Side-chain preferences of a minibinder against a Chitinophaga transposase IS200-like protein

The starting design was a helical minibinder of 92 residues, modelled against a transposase IS200-like domain-containing protein from Chitinophaga. The target sequence may represent a single domain of that protein. All structures and effects on binding described here were computed, not measured.

Target sequence: MNYLPGAFDVPLWYIVMHLKGASGILTQKRYCDVLAHRLNQDQANRLISVDDYLLLPDTLHLMVQEEALKFDVWWPAFRDQLLEELKELYLAGLKAGGASESADSLVWEPVSYELITSPEAFEHRVNEMLFLPVRKGLASDPEYYPYNSVNNKAGIDLQ

Starting design: MEERIEKLARILKRIIRRLGIDSSVIRFFLFQLQRAIRRGGDEEKIREVLETFRRMIKDAGLPDVDPDEVDEMLIEIMKSPKGMYRVIMLLQ

The predicted pose of the binder on its target:
Amino acid sequence: MNYLPGAFDVPLWYIVMHLKGASGILTQKRYCDVLAHRLNQDQANRLISVDDYLLLPDTLHLMVQEEALKFDVWWPAFRDQLLEELKELYLAGLKAGGASESADSLVWEPVSYELITSPEAFEHRVNEMLFLPVRKGLASDPEYYPYNSVNNKAGIDLQ
Amino acid sequence: MEERIEKLARILKRIIRRLGIDSSVIRFFLFQLQRAIRRGGDEEKIREVLETFRRMIKDAGLPDVDPDEVDEMLIEIMKSPKGMYRVIMLLQ
Repeated sequence: MNYLPGAFDVPLWYIVMHLKGASGILTQKRYCDVLAHRLNQDQANRLISVDDYLLLPDTLHLMVQEEALKFDVWWPAFRDQLLEELKELYLAGLKAGGASESADSLVWEPVSYELITSPEAFEHRVNEMLFLPVRKGLASDPEYYPYNSVNNKAGIDLQ
Repeated sequence: MEERIEKLARILKRIIRRLGIDSSVIRFFLFQLQRAIRRGGDEEKIREVLETFRRMIKDAGLPDVDPDEVDEMLIEIMKSPKGMYRVIMLLQ
């Protein structure tokens, strides 16, 4: 029985990024659009491809496959540039509301990433992404959560 | 569509049971097929995955299963993120 080809010839990375410093902004349209646009630009430029995702109000989960860029080149740039764009948008919202706070408190913390090397690891993380909104009380069933690969309300290209 | 989703899931469960393989292997090939269909279609990879499923059907000894119909169901269902989600949940 030889049904497992060289299944992970191109590296596949599972990434989790928690945003601290602002409550639940990642699923608000303006912030979600910035995140999706950046990922879609990187995919259109063939730097990486997004296989699966989950976007929670304060957390981004990504399953990405390397293409033109290796993870150690793509990931730090993506992480840092995304944060700067979110900070700019957040600061603009604070100024419009008259608040004296700054965007300097926004930070990706904690962050984690894992190279996926087996079908079992892949399934575990996909299932975790599917059911986490249910465990957090954000949806009654994985089928109804908007900001994941199933419903794709975030507009991240998965074509 | 729902009837085809359920039919595909039943066939995949029979393959898993008959071959004694881990269901994660099947789910992984489903994701590989979905990815190959995306971005305008990687026809070589699609063919490779479909041939793998054909081999599984043959090795599992499922004479009632038409492999051409399975190819069609796989392509149709994997084009849809909701279709794939439904199959995966039925395999649980």

The binder's second helix lay across the site. Its Ser24, Arg27, Phe28 and Phe31 met the target helix bearing Pro119, Phe122 and Glu123, while its Arg35 formed a salt bridge with Asp51 on a target strand. On one side, binder Leu19, Phe29 and several residues of helix 3 gathered around target Tyr3. On the other, binder helix 5 rested against target Leu130, Phe131 and Val150.

1. The variant S24R+D59W was a poorer predicted binder than the starting design. Binder Ser24, in helix 2, had lain against target Pro119 and Glu123, and Asp59, in helix 3, had hydrogen-bonded to target Tyr3. The variant could not be placed reliably, so the contacts of the two larger side chains were unknown and neither could be blamed alone. Both edits were dropped.

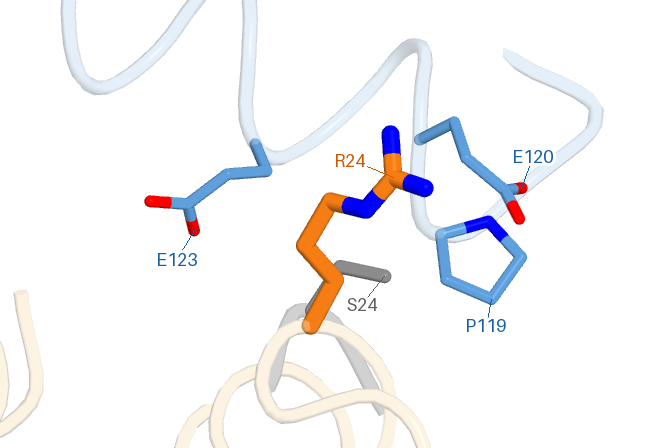
The S24R edit near target Pro119, Glu120 and Glu123, with the old side chain in gray, the new one in orange and target residues in blue. These views use one predicted model apiece and draw its polar contacts as dashes; the discussion ignores those that don't recur across predictions.

2. The edit P81R, in helix 5, was predicted to be beneficial. The proline had touched target Val150, whereas arginine formed a salt bridge with target Asp52, hydrogen-bonded to the backbone of Asp51 and leaned on Leu158. Binder Tyr85 also shifted its hydrogen bond from target Asp141 to Asp52. A long, positive side chain appeared to suit this acidic strand, and the variant became the best design so far.

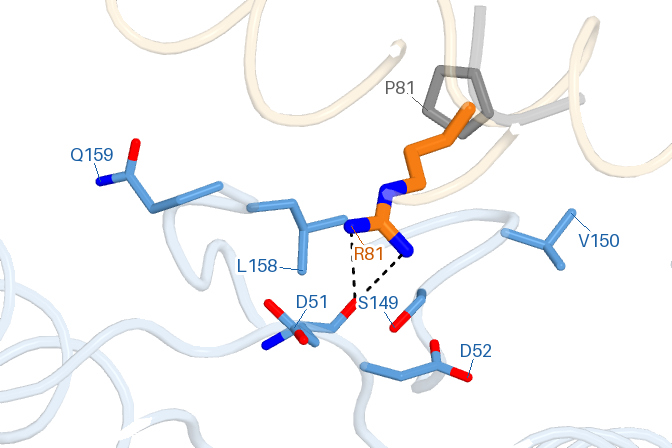
The P81R edit with target Asp51, Asp52, Val150 and Leu158.

3. With F28M+R55W, the binder underperformed the best design so far in silico. Phe28, in helix 2, had nestled among target Leu4, Ala7, Phe8 and Phe122, but methionine met only Pro119. In helix 3, Arg55 had rested on target Tyr3, and tryptophan found no lasting partner. Taking the aromatic ring out of its hydrophobic pocket was a plausible cause, although the two edits were not separated. Neither was kept.

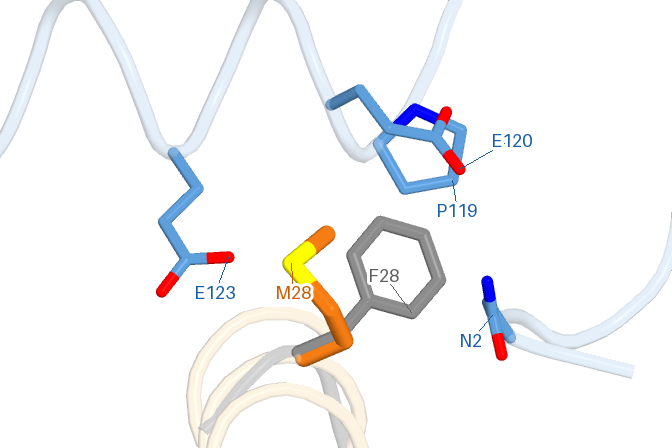
The F28M edit, with the old binder laid onto the new pose, near target Asn2, Pro119, Glu120 and Glu123.

4. The F31M variant was expected to be a weaker binder and was set aside. Phe31, in helix 2, had spanned target Asp52, Phe122 and Val126, of which methionine retained only Phe122. Since both side chains are hydrophobic, the breadth and rigidity of the ring probably mattered.

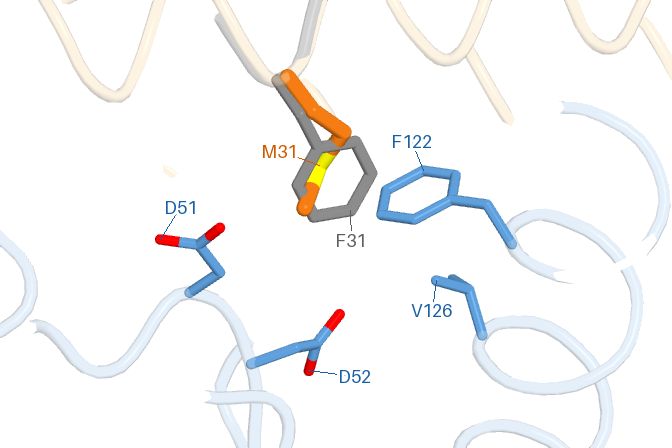
The F31M edit among target Asp51, Asp52, Phe122 and Val126.

5. D22H, in the loop before helix 2, was predicted to be neutral. Binder Asp22 had sat near the likewise negative target residues Glu120 and Glu123, and histidine replaced that charge with a contact to Glu120. Relieving the apparent repulsion was not enough, at least with histidine, and the edit was not adopted.

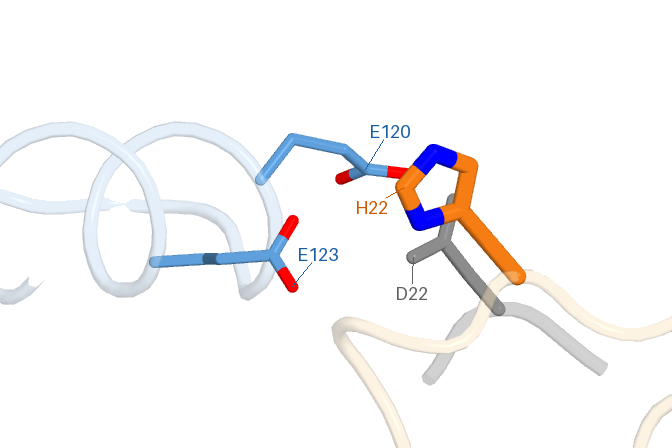
The D22H edit beside target Glu120 and Glu123.

6. The pair R39A+R55F made the design less likely to bind, by the model. Binder Arg39, in the loop after helix 2, had formed a salt bridge with target Glu67 while lying against the like-charged Arg46, and binder Arg55 had touched target Tyr3. Neither replacement held a steady contact. Either loss could have contributed, and both arginines stayed.

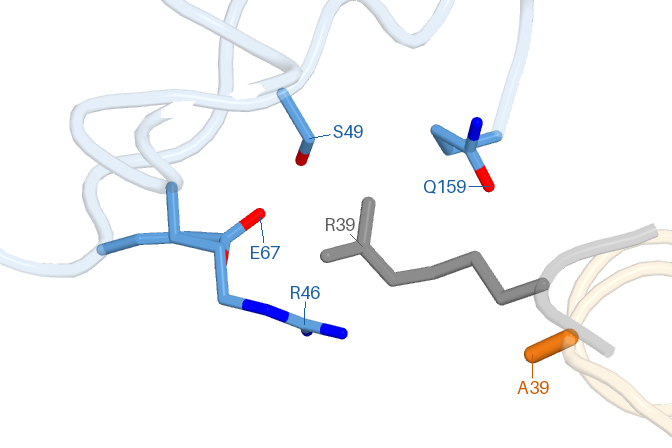
The R39A edit with target Arg46, Ser49, Glu67 and Gln159.

7. R35V, in helix 2, gave a far poorer predicted binder and was discarded. The salt bridge from binder Arg35 to target Asp51 disappeared, and the short, uncharged valine only grazed that residue. The large decline suggested that this charge pair was an anchor of the interface, though contacts earlier in the helix were lost as well.

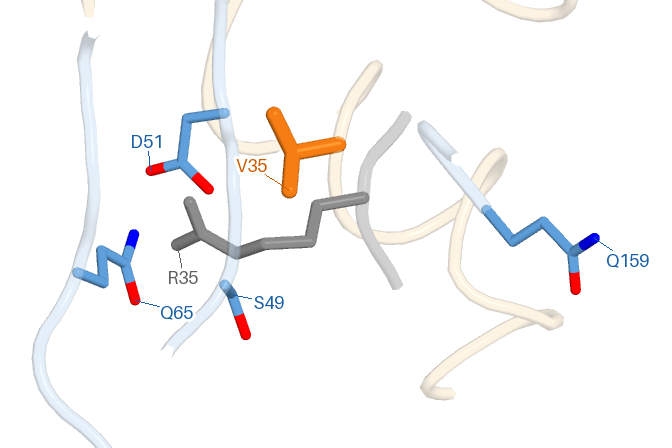
The R35V edit facing target Ser49, Asp51, Gln65 and Gln159.

8. The edit D59H, in helix 3, was predicted to be deleterious. Binder Asp59 had hydrogen-bonded to target Tyr3, whereas histidine lay against target Met1. A carboxylate is a good acceptor for a tyrosine hydroxyl, and a contact with the end of the chain was apparently a poor exchange. Asp59 was retained.

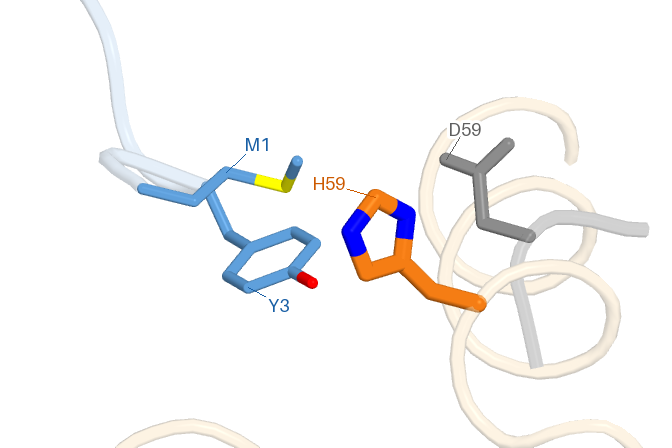
The D59H edit near target Met1 and Tyr3.

9. Carrying R35N, the design was much less likely to bind, by the model. No dependable arrangement of the complex emerged, so the asparagine's contacts could not be read. Like valine, it lacks the length and charge with which binder Arg35 had engaged target Asp51, which suggested that polarity alone was insufficient. The edit was dropped.

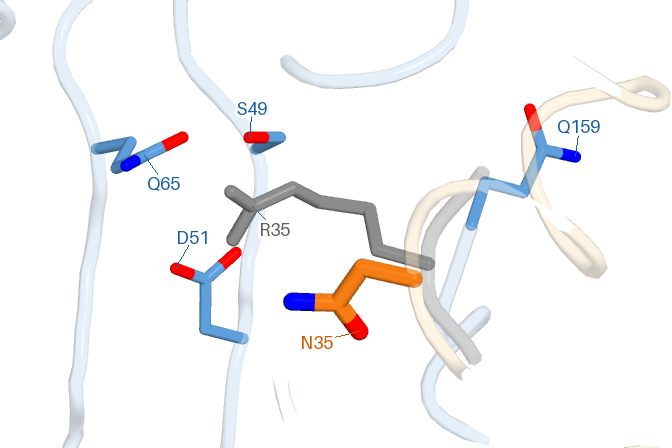
The R35N edit with target Ser49, Asp51, Gln65 and Gln159.

10. The S24K variant underperformed in silico and was not kept. Serine had touched target Pro119 and Glu123, but lysine met only Glu123 and formed no salt bridge despite its opposite charge. The neighbouring binder Val25 also lost target Leu4 and Pro119. A long side chain may have disturbed the seating of helix 2, a reading consistent with the earlier variant containing S24R.

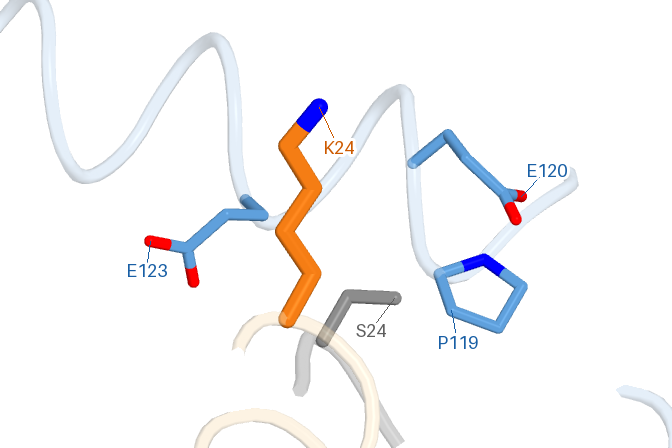
The S24K edit beside target Pro119, Glu120 and Glu123.

11. R39E reversed a charge in the loop after helix 2, and the result was expected to be a weaker binder. Glutamate might have paired with target Arg46, but it merely brushed Gln159, and the salt bridge to Glu67 was gone. That loss was a possible cause, and a new hydrogen bond from binder Arg38 to the backbone of target Gln159 did not compensate. Arg39 remained.

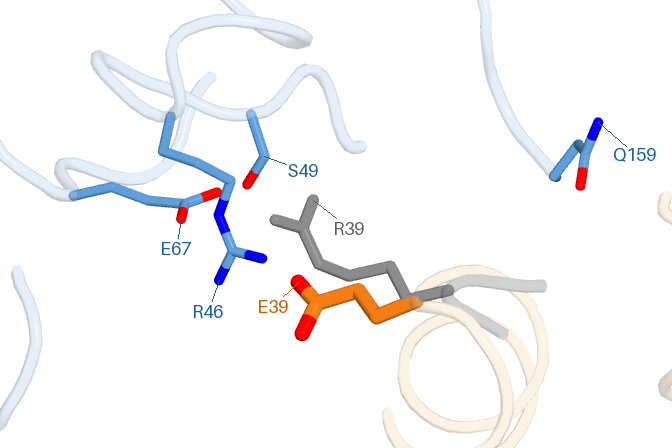
The R39E edit near target Arg46, Ser49, Glu67 and Gln159.

12. At the same position, R39Y was predicted to be strongly deleterious and was rejected. Tyrosine could not reproduce the arginine's charge pairing with target Glu67. However, the variant's placement was too uncertain for contacts to explain why the decline exceeded that with glutamate.

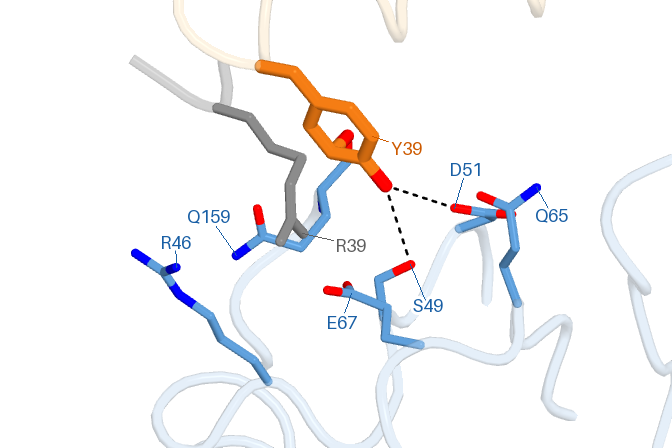
The R39Y edit with target Arg46, Asp51, Glu67 and Gln159.

13. The variant D22S+S24G outperformed the best design so far in silico. Binder Ser22 touched target Glu120 without the aspartate's repulsion, while Gly24 only skimmed target Pro119, Phe122 and Glu123, where serine had pressed on Pro119 and Glu123. Binder Ile21, Arg27 and Lys82 gained contacts with target Tyr3, Phe122 and Val150, respectively. Less charge and less bulk may have let the start of helix 2 settle against the target, but the share of each edit was unresolved. Both were carried forward with P81R.

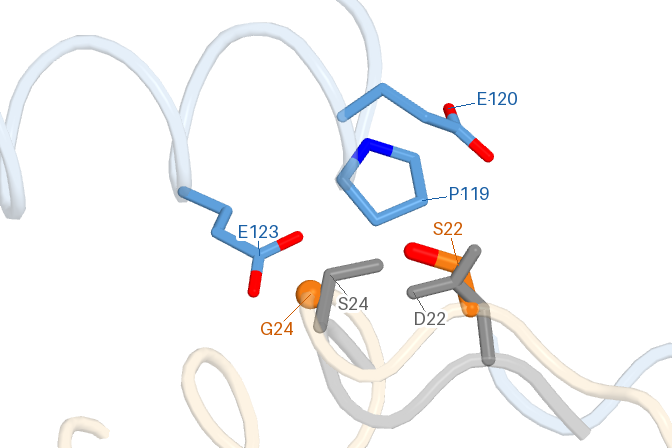
The D22S+S24G edits beside target Pro119, Glu120 and Glu123.

14. With Y85R, in helix 5, the design was expected to be a much weaker binder. Tyr85 had hydrogen-bonded to target Asp52 while fitting against Leu130, Ser149 and Val150. The arginine variant yielded no trustworthy pose. A flat ring with a polar tip probably suited this partly hydrophobic surface better than a flexible, charged chain, and the tyrosine was kept.

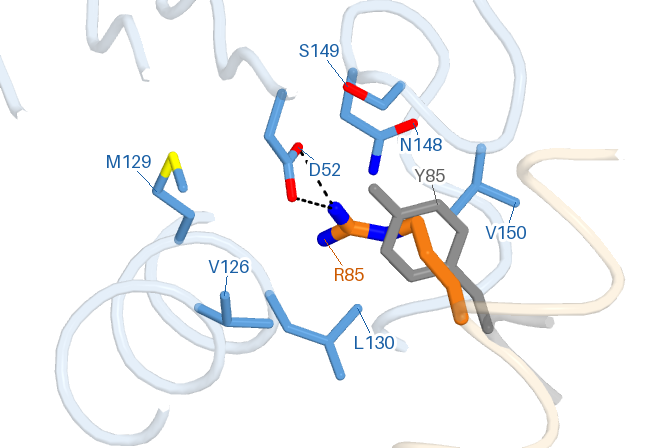
The Y85R edit among target Asp52, Leu130, Ser149 and Val150.

15. R27V, in helix 2, gave a far better predicted binder. Arg27 had made a salt bridge with target Glu123 and a hydrogen bond to Asn127. Valine gave up both but stayed against target Phe122 and Glu123, and binder Met89 gained a contact with target Leu130. The arginine's polar bonds may not have repaid the cost of ordering and partly burying a long, charged side chain where a compact hydrophobic one could fit. The edit joined the best design so far.

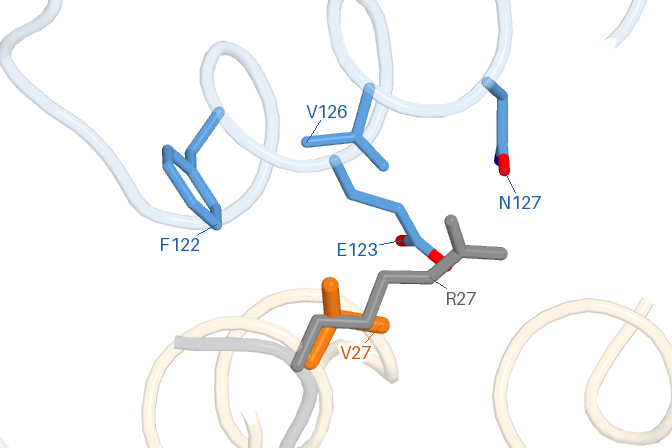
The R27V edit facing target Phe122, Glu123, Val126 and Asn127.

16. The combination F28E+R39Y underperformed by a wide margin in silico. Glutamate at binder position 28 kept target Phe122 but exchanged Leu4, Ala7 and Phe8 for Pro5 and Pro119. Binder Arg39 had by then been only in marginal contact with target Ser49, Glu67 and Gln159, and tyrosine rested on Gln159. A charge at the hydrophobic pocket was probably costly, but R39Y alone had already fared badly in an earlier background, so F28E could not take sole blame. Neither edit was kept.

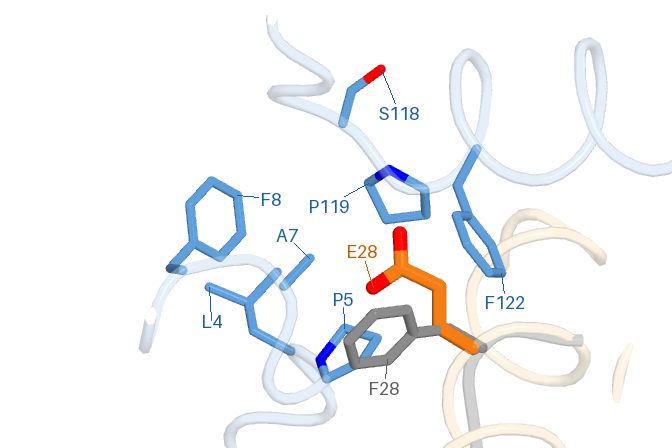
The F28E edit with target Leu4, Pro5, Ala7, Phe8, Pro119 and Phe122.

The best design overall carried D22S+S24G+R27V+P81R. It was a far better predicted binder than the starting design, and its interface was modelled with confidence.

Final design: MEERIEKLARILKRIIRRLGISSGVIVFFLFQLQRAIRRGGDEEKIREVLETFRRMIKDAGLPDVDPDEVDEMLIEIMKSRKGMYRVIMLLQ

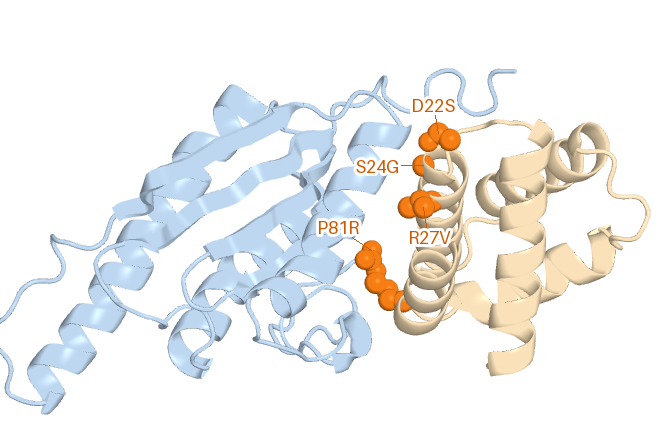
The whole final complex, with the target in pale blue, the binder in pale orange and the side chains that differ from the start as orange spheres.

Taken together, the predictions favored compact, uncharged residues where the start of binder helix 2 met the target helix around Phe122 and Glu123. Valine at position 27 gave the clearest gain, and Ser22 and Gly24 helped as a pair. In the final complex, target Glu123 took hydrogen bonds from binder Ser23 and the backbone of Gly24. Aromatic rings were favored on the hydrophobic surfaces: binder Phe31 against target Phe122 and Val126, binder Tyr85 against target Leu130 and Val150, and, on the evidence of paired edits only, binder Phe28 among target Leu4, Ala7, Phe8 and Phe122.

Positive charge was favored at the target's acidic strand, where binder Arg35 and Arg81 paired with Asp51 and Asp52. The predictions also favored keeping binder Asp59 as a partner for target Tyr3, and keeping binder Arg39, although its faint final contacts did not explain that preference. They argued against long, basic side chains at binder positions 24 and 27 despite the nearby target glutamates, against short, neutral residues at position 35, and against trading the rings at positions 28, 31 and 85 for flexible or charged side chains.